# Substitutions in a minibinder against RuvC

Target, the crossover junction endodeoxyribonuclease RuvC from Planctomycetota: MCGVDPGLRQTGYGVIIVDDEEDTVRVLDAGVVRCSRGEALSLRLAELAGGFSEVLDDHRVELVAVEEIYSHYSRPRTAILMAHARGVILLEAAQRDIRVIHLPATSVKRHVTGNGRANKEQMQRAVADLLKLNRIPEPPDVADALAIALCAACVVRQPARLALTDNDQLLSH

Starting minibinder, 65 residues: MTLYELARLFFEAILKRYPGGRIRLERAIELNDKIAQFAFTLYRANGREVERSFVVTEEDEERLQ

Predicted starting complex, target first:
Amino acid sequence: MCGVDPGLRQTGYGVIIVDDEEDTVRVLDAGVVRCSRGEALSLRLAELAGGFSEVLDDHRVELVAVEEIYSHYSRPRTAILMAHARGVILLEAAQRDIRVIHLPATSVKRHVTGNGRANKEQMQRAVADLLKLNRIPEPPDVADALAIALCAACVVRQPARLALTDNDQLLSH
Amino acid sequence: MTLYELARLFFEAILKRYPGGRIRLERAIELNDKIAQFAFTLYRANGREVERSFVVTEEDEERLQ
């Protein structure tokens, strides 16, 4: 599954695989796609689409996770430009029949750190700990994307497992 | 294969995708003994520059060949 941190200047991505048998998570890929500075918006989005599509195809990605857009921005123009990048991510996933999920930022923080109001350093440390890394990935956008992927792995697994456990216990009368 | 050898295979694959392109390695960071992160600039034949980064793991051998 692939977590994505969309951005006009650079987009972070993190690809993980979940081993249900060993209850472990491994990194398959992680990095950034940066757009050329000074280019028109349409060309920057095309560069993002090209770079991100290669990630999806190279790893046979089955799920893309993104953070929910927060609707209360103090700078509407910046939010609109970020939404363009996010739209490209959604389009590339949809064209490949890849499932997309949207995660609240507080859920990502809570899953990764146990604290829904964790700061950036706490998030980076928790990501490194969960993935057994000796160094924090660079730039911070990479750790943010991996955190989104880790939250997605939890959300997708926990609802199904919890539902089966609850039903089985109820039926054991 | 070593992580460095796997990264070389990634760069070769990128150059095949972008005929006439050139790559400059910007950074290499060992994240642990099994994972390394590489940052690079791709100079495309159309004159554009794209900065990207990726990781390789010991398990990438089949994917990158």

The site spanned a target strand (R26 to R34), a helix carrying acidic E47, E54 and D58, and a loop (K132 to E138). The binder's third strand paired with the target strand, its first strand lay along the loop, and its first helix faced the acidic residues. All structures here were computed, so every effect on binding is a prediction, not a measurement.

## F to A at position 54

Binder F54, in the third strand, only grazed target Y13, D29, A30 and G31. With alanine, the prediction was a far worse binder. Alanine grazed the same residues, but backbone hydrogen bonds to target R135 and S36 disappeared elsewhere. The ring may have supported the binder's shape more than its light contacts suggested.

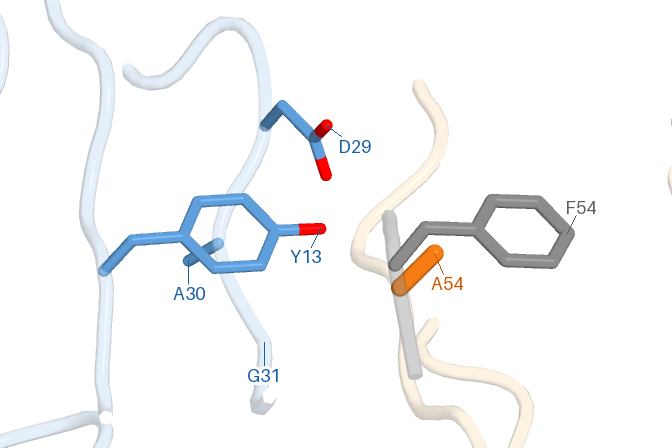
F to A at position 54 near target Y13, D29, A30 and G31, with the old side chain gray, the new one orange and target residues blue. Throughout, dashed lines are the polar contacts of just the one model drawn; the text goes by what most predictions agree on, which may be fewer bonds.

## E to K at position 30, E to V at 49, R to K at 52

Binder E30 brushed target R135, E49 made a backbone hydrogen bond to target S36, and R52 formed a salt bridge with target E54. Together, the changes hurt predicted binding badly. All those interactions survived, and only binder R63's packing on target H59 was lost, leaving the drop largely unexplained.

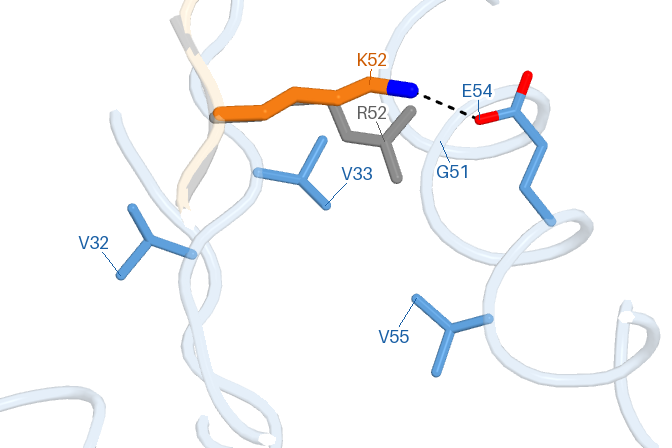
R to K at position 52 near target V32, V33, G51, E54 and V55.

## R to H at position 52, F to L at 54, E to G at 59

Binder R52 paired with target E54, F54 skimmed the target strand, and E59 paired with target R26. These substitutions sharply decreased the binder's predicted affinity. No reliable pose emerged. Removing two salt bridges and the ring could have been responsible, but the effects were inseparable.

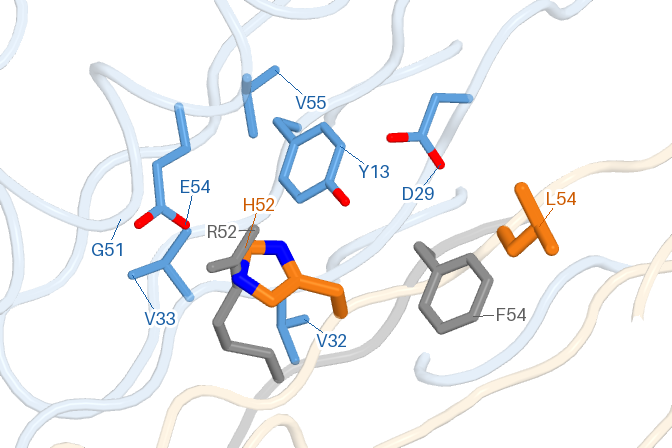
R to H at position 52 and F to L at 54 near target Y13, D29, V32, V33, G51, E54 and V55.

## R to K at position 44, R to W at 48, R to F at 52

Binder R44 grazed target E47, R48 packed on target L43 and paired with E47, and R52 paired with target E54. Predicted affinity for this candidate went down steeply. Its placement was uncertain. Neutral aromatic rings probably made poor replacements for arginines facing an acidic helix.

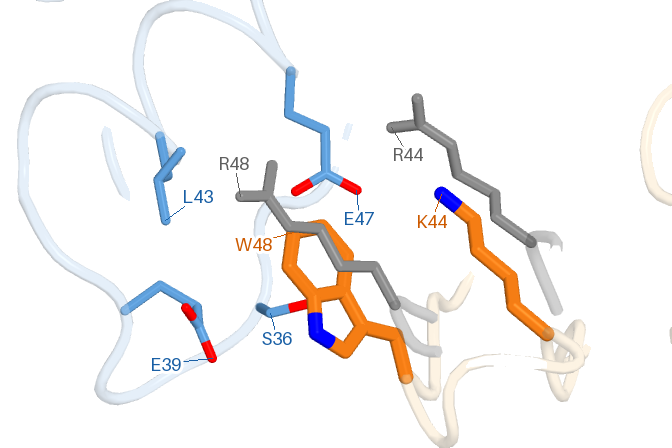
R to W at position 48 and R to K at 44 near target S36, E39, L43 and E47.

## N to V at position 32, R to K at 48, F to N at 54

Binder N32 hydrogen-bonded to the backbone of target K132, R48 engaged target L43 and E47, and F54 brushed the target strand. Grafting these substitutions onto the parent sequence greatly loosened its modelled grip. The complex could not be modelled with confidence. Valine lacks asparagine's hydrogen-bonding amide, though losing F54 might have been enough.

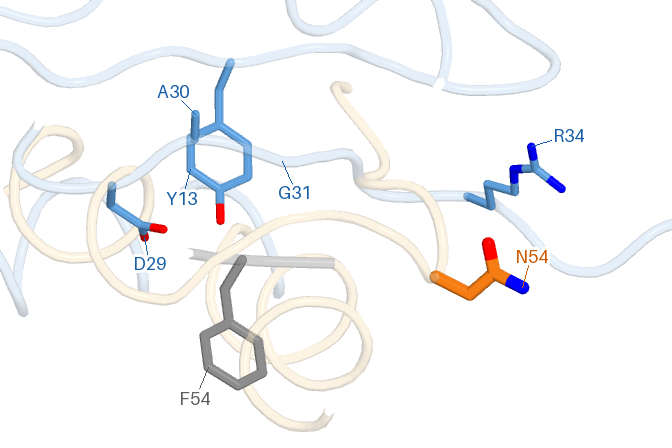
F to N at position 54, overlaid on the parent's pose, near target Y13, D29, A30, G31 and R34.

## R to H at position 17, I to Y at 29, D to W at 60

Binder R17 formed salt bridges with target E54 and D58, I29 packed on target E138, and D60 grazed target L28. The result was a far worse predicted binder, with no dependable pose. Histidine, shorter and mostly uncharged, probably could not replace R17, although either added aromatic might also have interfered.

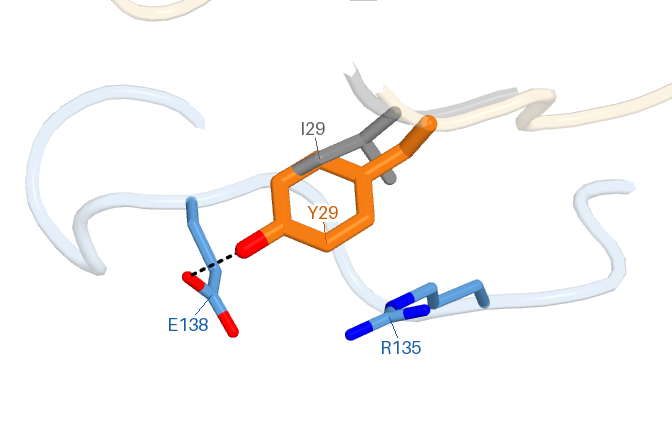
I to Y at position 29 near target R135 and E138.

## I to R at position 29

Binder I29, in the first strand, packed on target E138. The change helped predicted binding. Arginine kept that packing, added a salt bridge to E138 and hydrogen-bonded to the backbone of target I136, while binder L31 stopped packing on target R135. The longer side chain apparently fitted this loop better. This candidate became the parent sequence.

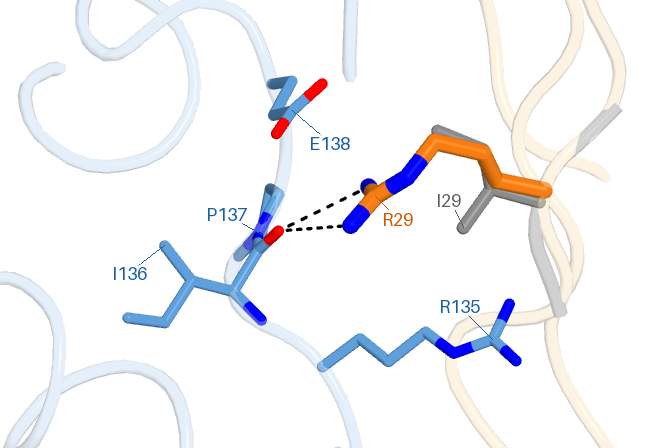
I to R at position 29 near target R135, I136, P137 and E138.

## R to Y at position 17

From the first helix, binder R17 reached target E54 and D58. Tyrosine greatly decreased the binder's expected affinity, and no trustworthy pose remained. This lone substitution suggested that the acidic pair needed a positive partner here.

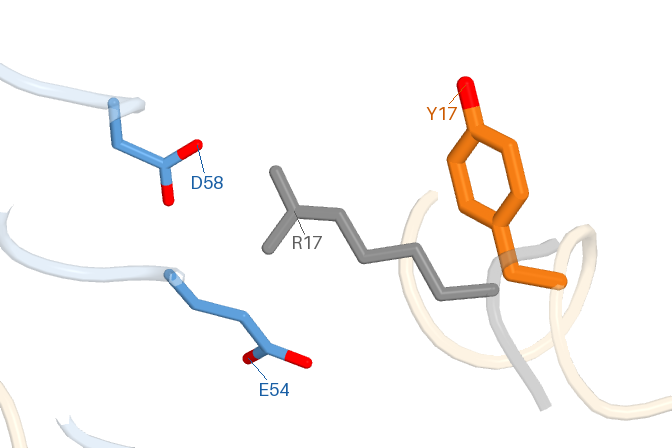
R to Y at position 17 near target E54 and D58.

## R to L at position 29

Binder R29 bonded to the backbone of target I136 and both packed and paired with target E138. Predicted affinity for the leucine candidate stayed about the same. Leucine packed on target R135 and E138, and binder L31 regained its packing on R135. Nonpolar contact seemingly compensated for the lost bonds, so charge was not essential here. The parent kept arginine.

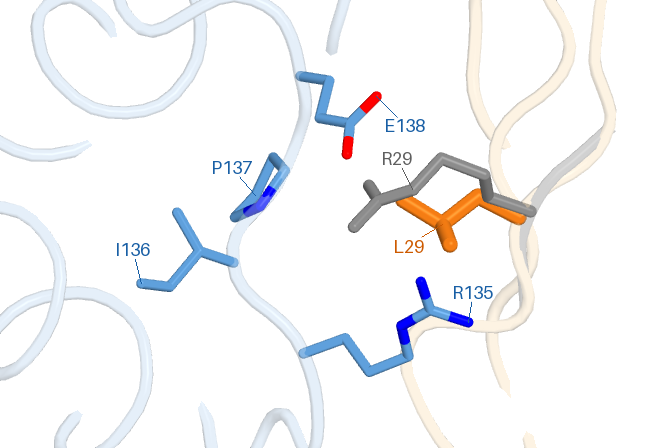
R to L at position 29 near target R135, I136, P137 and E138.

## R to Y at position 17, F to A at 54, E to D at 59

Binder R17 paired with target E54 and D58, F54 skimmed the target strand, and E59 packed and paired with target R26. These substitutions severely loosened the parent's modelled grip and left the pose uncertain. The first two had each been damaging alone, so little could be inferred about aspartate.

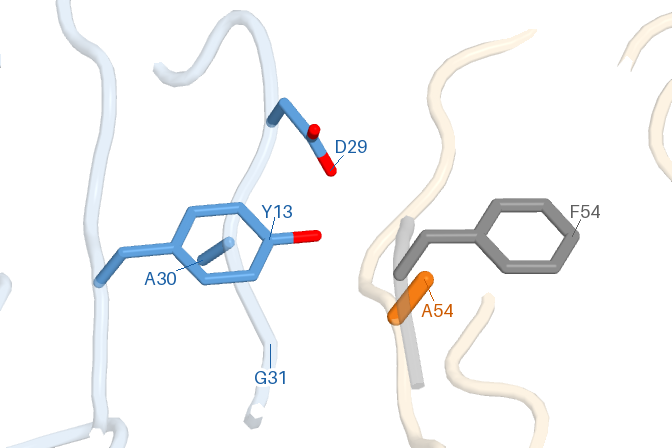
F to A at position 54 near target Y13, D29, A30 and G31.

## R to I at position 29, V to S at 50, V to A at 56

Binder R29 engaged target I136 and E138, V50 packed on target E47, and V56 had no lasting target contact. The prediction was a much worse binder. Isoleucine packed only on target R135, serine merely grazed target R34, and alanine made no steady contact. Undoing the earlier gain probably contributed, and replacing two strand-favoring valines may have weakened the sheet.

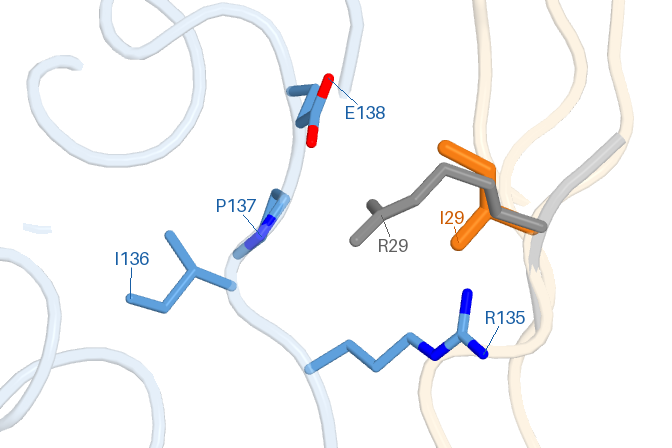
R to I at position 29 near target R135, I136, P137 and E138.

## R to I at position 44

Binder R44, in the second strand, had no persistent target contact in this parent. The change hurt predicted binding. Isoleucine had none either, but binder V50 lost its packing on target E47. The effect seemed indirect, perhaps reflecting less positive charge near the acidic helix.

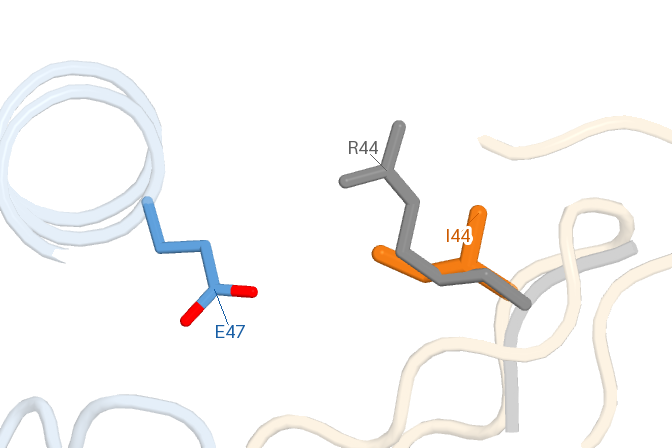
R to I at position 44 near target E47.

## N to L at position 32, S to V at 53, F to N at 54

Binder N32 bonded to the backbone of target K132, S53 hydrogen-bonded with target Y13 and V32, and F54 brushed the target strand. The substitutions markedly decreased the binder's computed affinity. No convincing pose was found. Losing two hydrogen-bonding side chains along with the ring offered several possible causes.

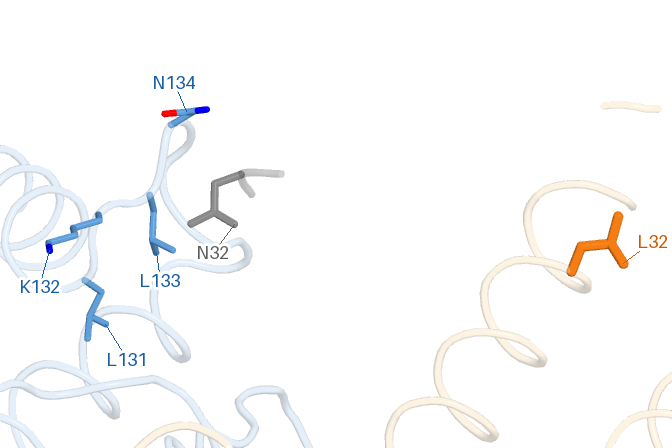
N to L at position 32, overlaid on the parent's pose, near target L131, K132, L133 and N134.

## E to L at position 49

Binder E49 only grazed target S36 in this parent. Predicted affinity for the leucine candidate went far down. Leucine made a backbone hydrogen bond to S36, while binder V50 lost its packing on target E47. These small shifts did not explain so large a drop.

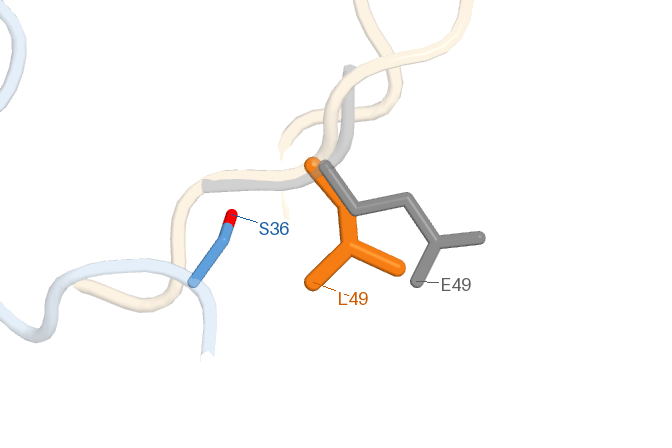
E to L at position 49 near target S36.

## A to R at position 13, V to I at 50, E to D at 59

Binder A13 had no steady target contact, V50 packed on target E47, and E59 packed and paired with target R26. Grafting these substitutions onto the parent improved its modelled grip. R13 formed a salt bridge with target D58, whereas I50 only brushed target R34 and D59 only brushed R26. The new charge pair was a plausible cause, though it was not isolated. All three were carried forward.

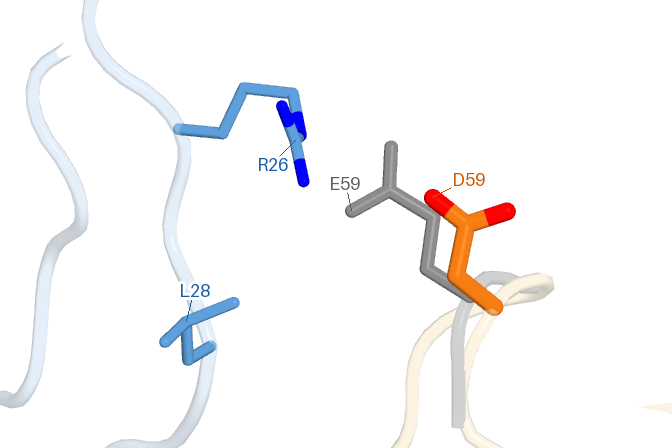
E to D at position 59 near target R26 and L28.

## F to L at position 11, R to Y at 17, F to A at 54

Binder F11 made no lasting target contact, R17 paired with target E54 and D58, and F54 skimmed the target strand. The outcome was a far worse predicted binder. Y17 packed on both acids and hydrogen-bonded to D58, while L11 and A54 gained nothing. New salt bridges, binder R13 to target D29 and binder K16 to target D58, apparently could not offset two substitutions already damaging alone.

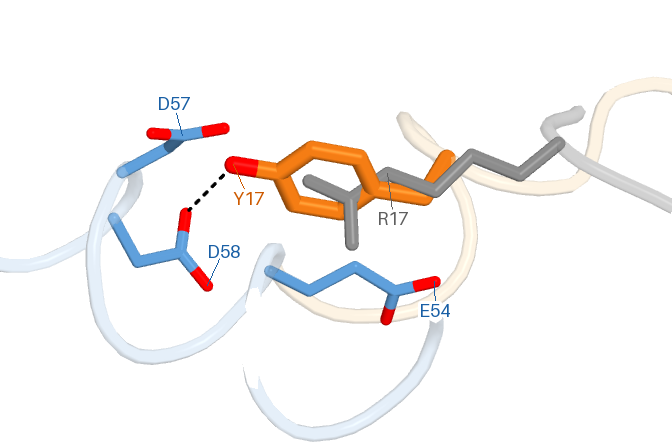
R to Y at position 17 near target E54, D57 and D58.

## A to Q at position 7, R to M at 29, V to A at 55

Binder A7 had no steady target contact. R29 engaged target I136 and E138, close to the like-charged R135, and V55 packed and hydrogen-bonded with target D29 and A30. The changes hurt predicted binding heavily. Q7 made no lasting contact, M29 packed on R135 and E138, and A55 retained only the backbone bond to A30. Since leucine had been tolerated at 29, trimming V55 was a reasonable but unproven suspect.

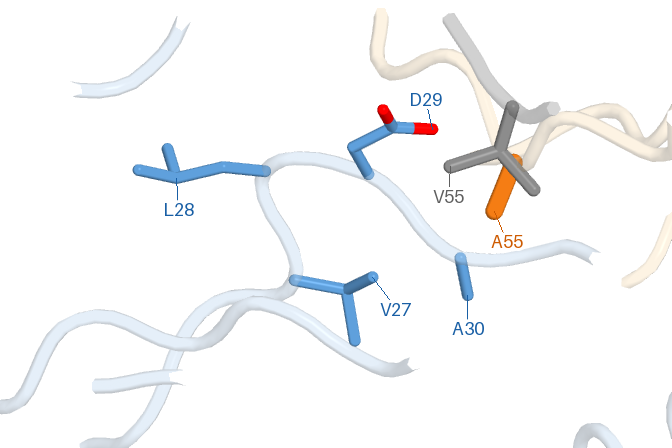
V to A at position 55 near target V27, L28, D29 and A30.

## F to K at position 10, R to G at 27, E to P at 30

Binder F10 grazed target D58, R27 paired with target E138, and E30 grazed target R135. Together, the substitutions increased the binder's predicted affinity. K10 formed a salt bridge with target D29, P30 made a backbone hydrogen bond to R135, and G27 lost target contact. Elsewhere, binder Q37 and I50 gained packing on target P137 and E47, respectively, while binder R17 lost its bridge to D58. Better charge matching and a stiffer backbone may both have helped. All three were kept.

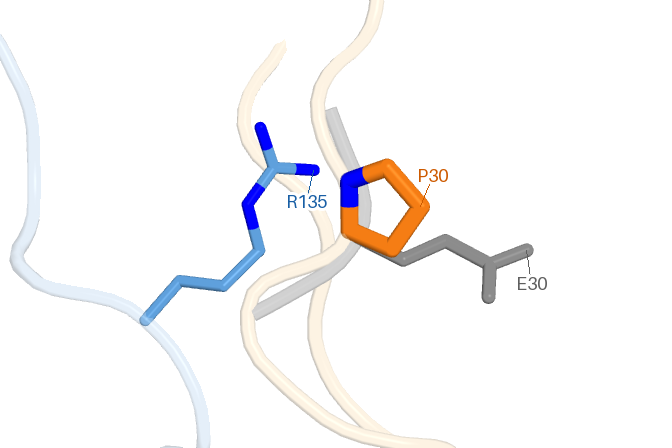
E to P at position 30 near target R135.

## The final design

That candidate was the best overall, predicted to bind far better than the start through a confidently modelled interface.

Final sequence: MTLYELARLKFERILKRYPGGRIRLEGARPLNDKIAQFAFTLYRANGREIERSFVVTEDDEERLQ

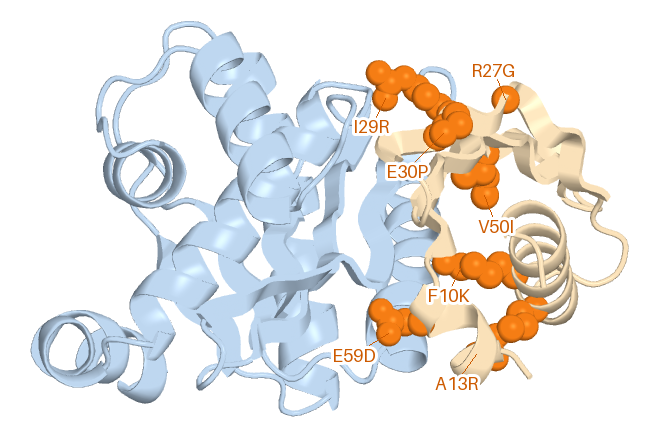
The final complex, with the target pale blue, the binder pale orange and side chains differing from the start shown as orange spheres.

## What this target wants

The predictions favored a binder that paired backbones with two target segments: binder E51, S53 and V55 with target R34, V32 and A30, and binder P30 and L31 with the loop around target R135. Nonpolar L31 and V55 added packing, while polar N32, Q37 and S53 added hydrogen bonds.

They also favored positive side chains facing the target's acids. Binder K10 met target D29, R13 met D58, R17 and R52 met E54, and R48 met E39 and E47, although only R17 among these was tested alone. Acidic binder E51 and D59 complemented target R34 and R26. At binder position 29, arginine or leucine suited the loop better than isoleucine.

The substitutions to avoid, on these predictions, were tyrosine at binder position 17, alanine at 54, leucine at 49 and, less severely, isoleucine at 44. The last three replaced residues with little target contact, so a lightly engaged position was not necessarily free to change.